# A minibinder against bacterial shikimate kinase, substitution by substitution

A methionine stood out from a helix in the middle of this site on bacterial shikimate kinase, a greasy side chain with lysine, glutamate and aspartate nearby. The binder was a helical miniprotein of 72 residues. All structures and binding outcomes here came from computation, and none was measured.

Target sequence: MAAKGAEKTAGSVVLIGMPGAGKSTIGVMLAKELAKDFVDTDVLIQVREGRTLQSIMDGADYLHLRQIEEAALLDAHLPAHVVATGGSAVYSDAGMQHLKQYGVAVFLDLPLADLQRRIHNYAERGIARRPGQTFEALFAERRTLYLQHADIVVDCHDKTPERIIGEIIRALARF

Starting binder: MRKPFAEMTEEERDEYLAPLILPALRPGIDEFGLDDEAEERLARRYLPPDKADAEMVVYREIMRRKAEEAGQ

The two are predicted to dock like this:
Amino acid sequence: MAAKGAEKTAGSVVLIGMPGAGKSTIGVMLAKELAKDFVDTDVLIQVREGRTLQSIMDGADYLHLRQIEEAALLDAHLPAHVVATGGSAVYSDAGMQHLKQYGVAVFLDLPLADLQRRIHNYAERGIARRPGQTFEALFAERRTLYLQHADIVVDCHDKTPERIIGEIIRALARF
Amino acid sequence: MRKPFAEMTEEERDEYLAPLILPALRPGIDEFGLDDEAEERLARRYLPPDKADAEMVVYREIMRRKAEEAGQ
């Protein structure tokens, strides 16, 4: 009976959270620790569309981008992956259920102030949101959705990447 | 098309993941507020040794340039 480690590593780990939560940074390191493949769903979107995300966002409103994202999620088959999702993936219930069919969702939870500090350089990139919506309003709106979809919630405030990864791994073992 | 991840050796997986890890280390300088020691610790844990050495050379140059821009 040598399969128990394989059973624990057979599923996928879907990272959700705000822009600036560290999903790709934590995700790729976690993939190495778990011996799983890694994907960033923003890359899946860009490949599917043949365009950069910035180009797509410049030519579409935020709701159209969400439709493009949903289609990319529904087309993906990602067993045994760590999956870093875009911050708006949780707006698609079907997309989230599709990603979770082989794994669990992990919410990298951070206070608003931490996120504001981290995303200062990203504000000019554009975050897919309704025109005029403040980051604070977006945070409150999305946090409800992250909590709704999460199987595991990790408080990331004042923690190093190694500690966050260790907490995820321990939580996965109990799940 | 690359070899399936499940069929890779540990060394092949390390070589596959290294280019994905490198960008995460550089943006992560501001993201997690890591000092130089923590940055080196992560590089050495998650990259092959030769790539970790090379990354620390690049990282220190970035930090030197940032200090010059800040008047340090």
């Amino acid at each position: 009976m040598a399969a128990k480690g394989a059973e624990k590593t057979a599923g996928s780990v879907v990272l959700i959270g705000m822009p600036g939560a560290g999903k790709s940074t934590i995700g790729v390191m976690l993939a190495k620790e778990l011996a799983k493949d890694f994907v960033d769903t923003d890359v899946l979107i860009q490949v599917r569309e043949g365009r950069t995300l910035q180009s797509i966002m410049d030519g579409a409103d935020y709701l159209h981008l969400r439709q493009i994202e949903e289609a990319a999620l529904l087309d993906a088959h990602l067993p045994a992956h760590v999956v870093a999702t875009g911050g708006s993936a949780v707006y698609s219930d079907a997309g989230m259920q599709h990603l979770k069919q082989y794994g669990v969702a992990v919410f990298l939870d951070l206070p608003l102030a931490d996120l504001q500090r981290r995303i200062h350089n990203y504000a000019e990139r554009g975050i897919a949101r309704r025109p005029g919506q403040t980051f604070e309003a977006l945070f409150a709106e999305r946090r409800t959705l992250y909590l709704q979809h999460a199987d595991i919630v990790v408080d990331c405030h004042d923690k190093t990447p190694e500690r966050i990864i260790g907490e995820i791994i321990r939580a996965l073992a109990r799940f | 098309m690359r070899k399936p991840f499940a069929e890779m050796t540990e060394e092949e997986r390390d070589e596959y993941l290294a280019p994905l890890i490198l960008p995460a280390l550089r943006p992560g300088i501001d993201e997690f507020g890591l000092d130089d020691e923590a940055e080196e610790r992560l590089a050495r844990r998650y990259l092959p040794p030769d790539k970790a050495d090379a990354e620390m050379v690049v990282y220190r140059e970035i930090m030197r340039r940032k200090a010059e821009e800040a008047g340090q």

Each mutant was built from the best design so far, the incumbent, and compared with it.

## F5W and Y46G

The binder's Phe5, in a loop, lay against target Ala35, Lys36 and Asp37. Its Tyr46, on helix 2, covered target Met29, Lys32 and Glu33 and hydrogen-bonded to the glutamate. The binder bearing F5W and Y46G was predicted to stick far worse than the incumbent, and it found no reliable placement. Losing the whole tyrosine side chain seemed the likelier cause, although the tryptophan could not be cleared.

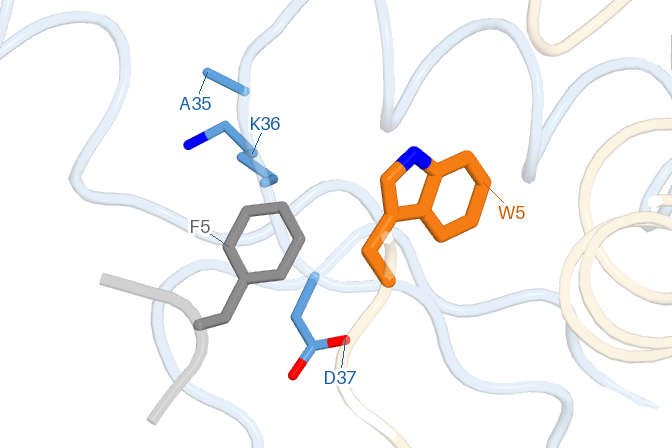
F5W laid onto the earlier design's pose beside target Ala35, Lys36 and Asp37, with the old side chain gray, the new one orange and target residues blue. These views use one predicted model apiece and draw its polar contacts as dashes; only those that persist from model to model count as bonds in the text.

## L22A

Leu22, on binder helix 1, had no lasting contact with the target. Introduced into the incumbent, L22A produced a predicted gain in binding and was carried forward. The alanine made no contact either, but binder Ile21 picked up target Lys32 while binder Leu42 let go of target Met29. The helices may have settled differently, though the contacts did not explain the gain.

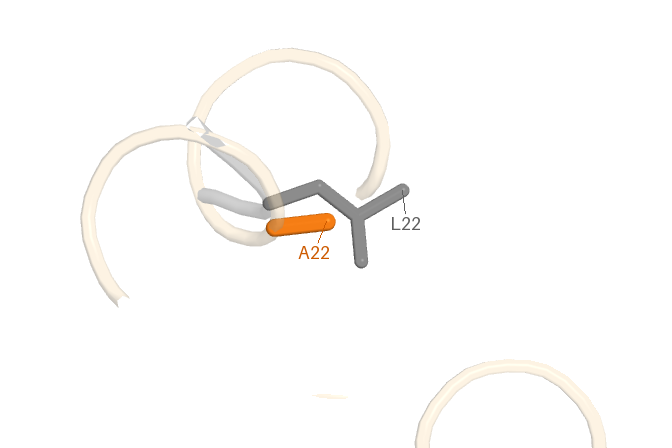
L22A, with no target residue close enough to be drawn.

## F5H and R45K

Binder Phe5 rested on the target's Ala35–Asp37 stretch, and Arg45, on helix 2, formed a salt bridge with target Glu33. Together, F5H and R45K appeared to hurt predicted binding. His5 kept target Lys36 and Asp37 but lost Ala35, and Lys45 only grazed Lys32 and Glu33. Positive charge alone evidently did not preserve the bridge, perhaps because lysine lacks arginine's reach and forked head.

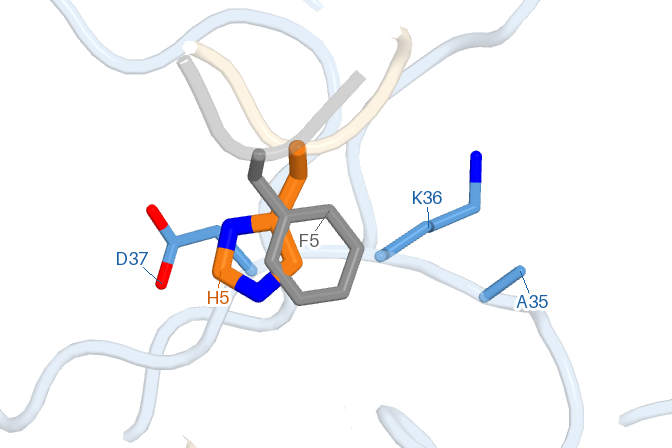
F5H with target Ala35, Lys36 and Asp37.

## F5Y and Y46Q

These substitutions changed the binder rings lying over target Ala35–Asp37 and Met29. F5Y with Y46Q was a large loss for predicted binding, leaving no dependable pose. Glutamine can hydrogen-bond but offers the methionine no broad face, a plausible explanation that could not be separated from the change at position 5.

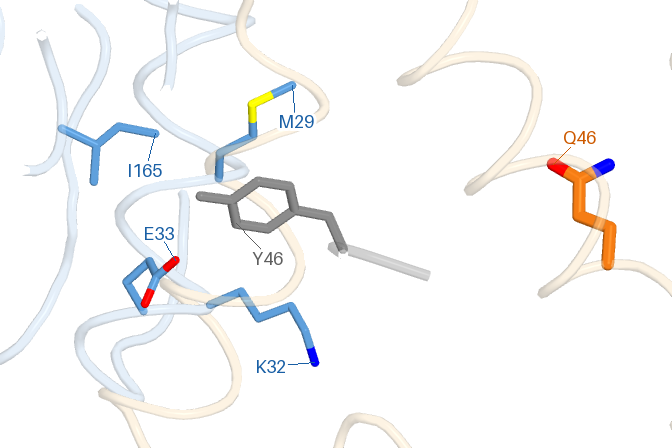
Y46Q laid onto the earlier design's pose, with target Met29, Lys32, Glu33 and Ile165.

## L42T

Leu42, on binder helix 2, packed against target Pro161 and Glu162. The L42T variant was computed to bind far less strongly than the incumbent and could not be placed with confidence. Threonine is shorter, polar and less comfortable in a helix, so it probably failed to fill the space beside the proline.

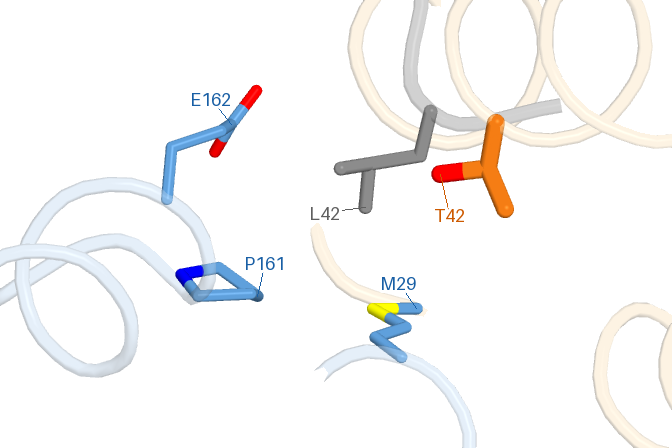
L42T laid onto the earlier design's pose, with target Met29, Pro161 and Glu162.

## F5T, D14N, E31A and Y46F

Besides the binder's Phe5 and Tyr46, this mutant altered Asp14, salt-bridged to target Lys32, and Glu31, which made a backbone hydrogen bond with target Arg118. It was predicted to hold the target far worse than the incumbent.

Thr5 touched only target Asp37, bonding to its backbone. Asn14 reduced the salt bridge to a hydrogen bond, Ala31 hardly reached Arg118, and Phe46 kept the tyrosine's packing without its bond to Glu33. Several small losses may have added up.

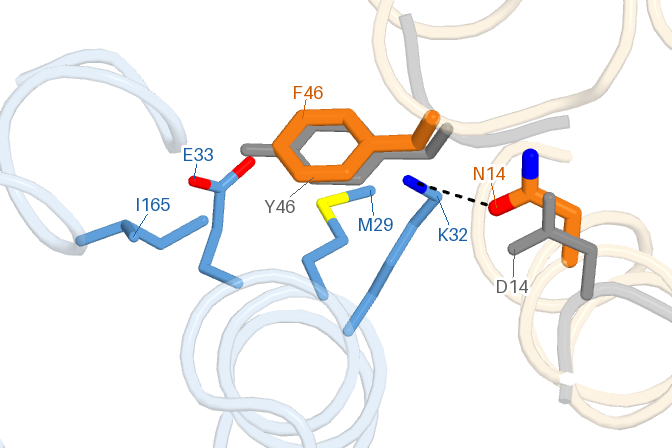
Y46F and D14N, with target Met29, Lys32, Glu33 and Ile165.

## F5W and L20N

Binder Phe5 lay along target Ala35–Asp37, and Leu20, on helix 1, touched target Phe38. In the incumbent, F5W and L20N produced a large predicted loss in binding. Trp5 kept the old packing and bonded to the Ala35 backbone, while Asn20 met target Val28 and Phe38. Binder Tyr16, however, lost its hold on target Asp37. That loss, or an amide placed against hydrophobic side chains, may have outweighed the new contacts.

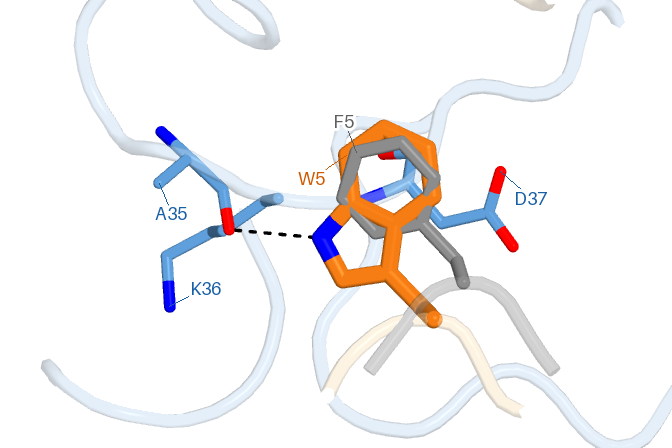
F5W with target Ala35, Lys36 and Asp37.

## D30N

Asp30, on binder helix 1, sat against target Gly22 in a glycine-rich loop. D30N appeared to hurt predicted binding badly, and no credible pose remained. Since the shape hardly changed, charge was the natural suspect. Such loops often welcome anions, and target Lys23 and Arg118 were close, although the aspartate had shown no salt bridge.

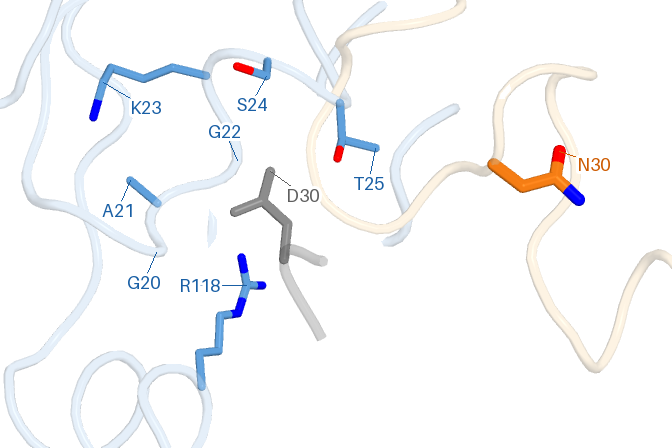
D30N laid onto the earlier design's pose, with target Gly20 through Thr25 and Arg118.

## Y16L

Tyr16, on binder helix 1, leaned on target Asp37 and hydrogen-bonded to it. Y16L was a large predicted loss for binding, with no trustworthy placement. Leucine is shorter and cannot donate a side-chain hydrogen bond, which suggested that the carboxylate needed a long partner with a polar tip.

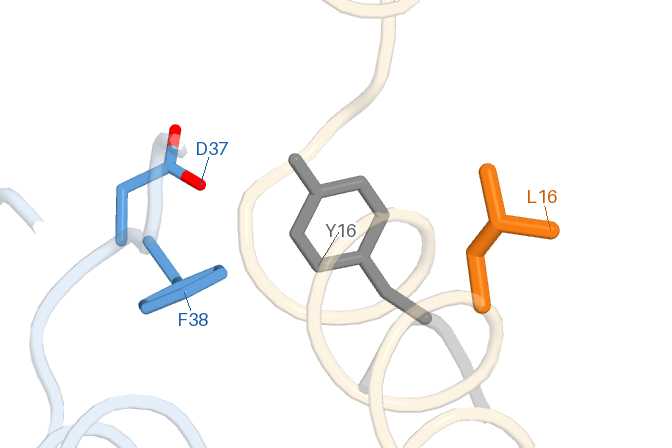
Y16L laid onto the earlier design's pose, with target Asp37 and Phe38.

## L34W and Y46W

Leu34, in a binder loop, touched target Pro161, while binder Tyr46 covered target Met29 and bonded to Glu33. The L34W and Y46W variant was predicted to bind less strongly than the incumbent. Trp34 still met the proline, and Trp46 extended the packing to target Ile165 but made no bond to Glu33. Extra surface apparently did not repay the missing hydroxyl, though bulk at position 34 may also have cost something.

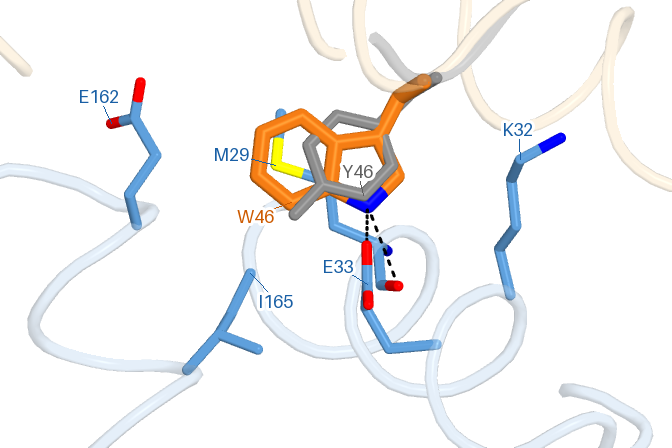
Y46W with target Met29, Lys32, Glu33, Glu162 and Ile165.

## L17Y and E39Y

Leu17, on binder helix 1, packed against target Lys32, whereas Glu39, on helix 2, had no steady partner on the target. The binder bearing L17Y and E39Y was predicted to stick better and became the incumbent.

Tyr17 lay against target Ala31 and Lys32 and hydrogen-bonded to the backbone of Ala31 and Lys36, while Tyr39 stayed clear of the target. A ring that kept the packing and reached backbone at the end of the target helix was the likelier source of the gain, but neither substitution was tried alone.

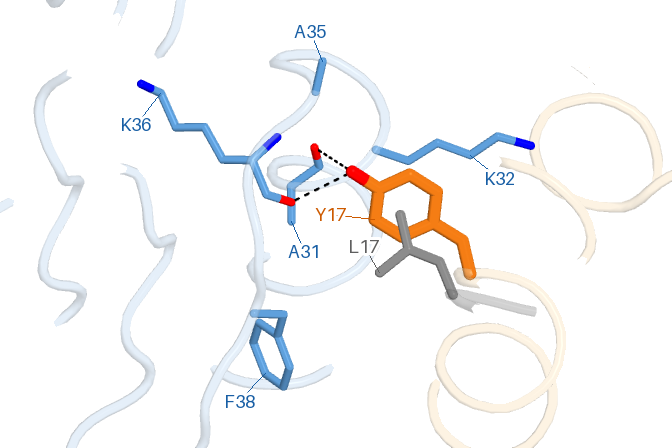
L17Y with target Ala31, Lys32, Ala35, Lys36 and Phe38.

## Y16R and I21L

Binder Tyr16 bonded to target Asp37, and Ile21, further along helix 1, touched target Val28 and Lys32. Adding Y16R and I21L produced a predicted loss in binding. Arg16 formed a salt bridge with Asp37, and Leu21 traded Lys32 for Met29. Unlike the Leu16 mutant, this one kept a pose, consistent with a need for a hydrogen-bond donor. The contacts gave no clear reason for the decline.

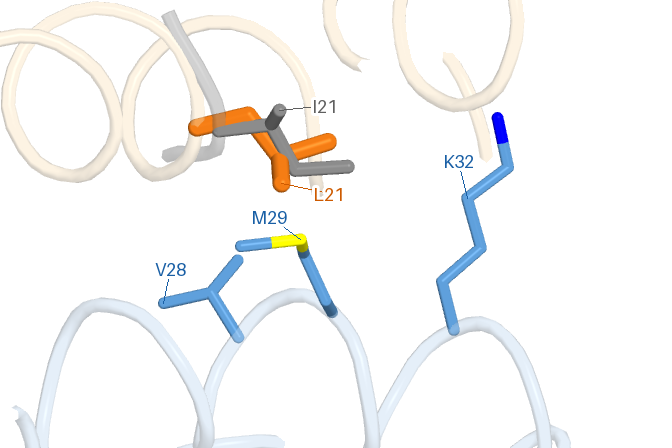
I21L with target Val28, Met29 and Lys32.

## G28S, R41Y, L42V and Y46I

Binder Gly28 just brushed target Thr25. On helix 2, Arg41 formed a salt bridge with target Glu162, Leu42 met Pro161 and Glu162, and Tyr46 met Met29, Lys32 and Glu33. Changing all four appeared to hurt predicted binding severely and left no convincing pose. No single cause could be assigned, but valine, like threonine earlier, put a short, branched side chain at position 42.

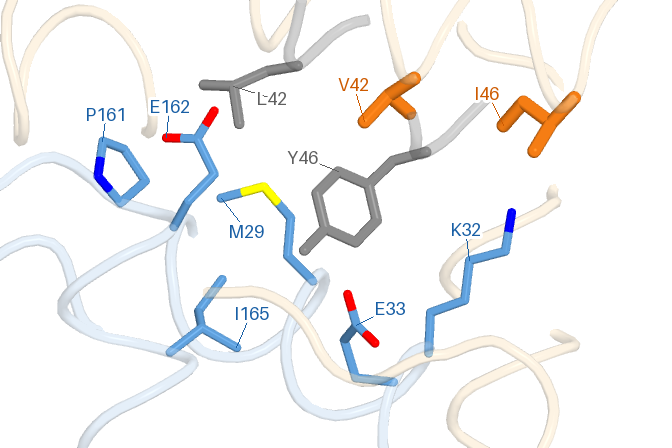
Y46I and L42V laid onto the earlier design's pose, with target Met29, Lys32, Glu33, Pro161, Glu162 and Ile165.

## P23A, P27R, A54K and V57E

Pro27, on binder helix 1, skimmed target Thr25, while Pro23 in the same helix and Ala54 and Val57 on helix 3 made no sustained target contact. The set was a predicted gain for binding, and all four substitutions were carried forward.

Arg27 hydrogen-bonded to Thr25, and the other new residues stayed off the target. Binder Tyr16 also gained a bond to the backbone of target Phe38, and binder Ile21 shifted from target Lys32 to Met29. Removing prolines may have steadied helix 1, but the credit belonged to the group.

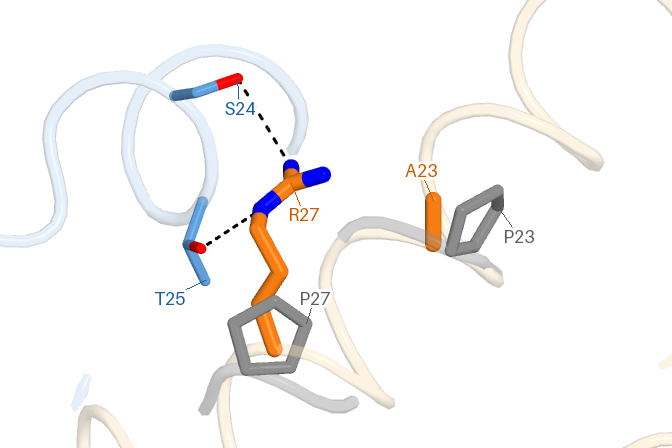
P27R and P23A with target Ser24 and Thr25.

## L20T and A24V

On binder helix 1, Leu20 touched target Val28 and Ala24 touched target Thr25. The L20T and A24V variant was computed to bind about as strongly as the incumbent, which stayed in place. Thr20 added target Phe38, and Val24 added Ser24 and Val28. Those gains may have been offset by losses elsewhere, including binder Arg2's salt bridge to target Asp37 and binder Tyr16's bond to the Phe38 backbone.

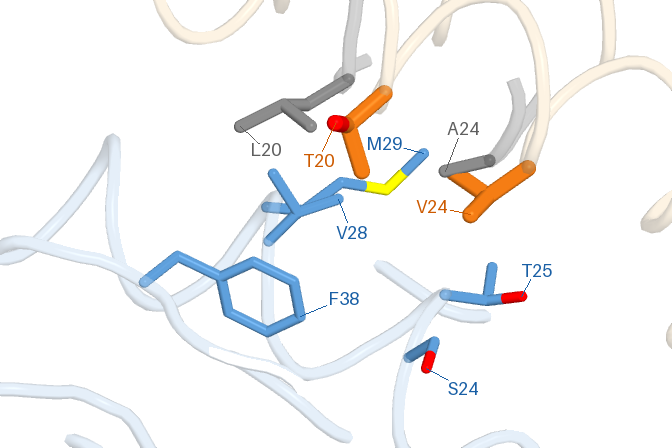
A24V and L20T with target Ser24, Thr25, Val28, Met29 and Phe38.

## The final design

The overall best carried L17Y, L22A, P23A, P27R, E39Y, A54K and V57E. It had a confidently modelled interface and was predicted to bind far better than the starting binder.

Final binder: MRKPFAEMTEEERDEYYAPLIAAALRRGIDEFGLDDEAYERLARRYLPPDKADKEMEVYREIMRRKAEEAGQ

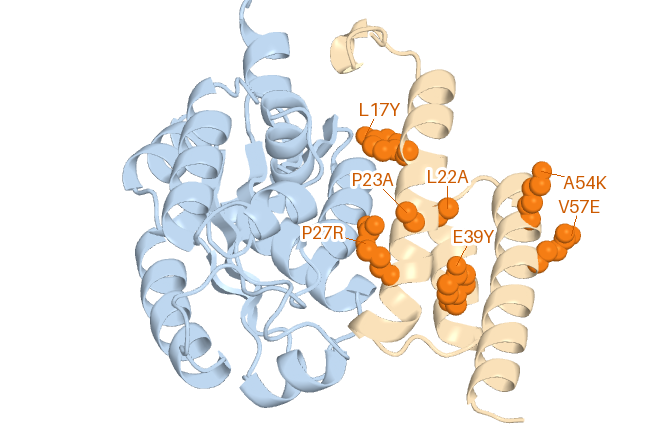
The final complex, with the target pale blue, the binder pale orange and side chains that differ from the start as orange spheres.

## What the target wanted

The predictions favored a hydrophobic center, with binder Ile21, Leu25, Leu42 and Tyr46 around target Met29. Binder Phe32, never varied, joined Leu34 and Leu42 on target Pro161. The clearest preferences, from single substitutions, were for leucine over threonine at 42, aspartate over asparagine at 30, tyrosine over leucine at 16, and alanine over leucine at 22, away from the interface.

Around that center, the favored design used tyrosines to combine packing with hydrogen bonds: Tyr16 at target Asp37 and Phe38, Tyr17 at the Ala31 and Lys36 backbone, and Tyr46 at Glu33. Salt bridges ran from binder Arg2, Asp14, Arg41 and Arg45 to target Asp37, Lys32, Glu162 and Glu33, respectively, while binder Arg27 and Glu31 bonded to target Thr25.

The predictions argued against shortening binder position 42, neutralizing position 30 or removing the polar tip at 16. Every mutant that replaced Phe5 or Tyr46 also fared worse, though always alongside other substitutions. Added bulk and extra contacts did not reliably improve predicted binding.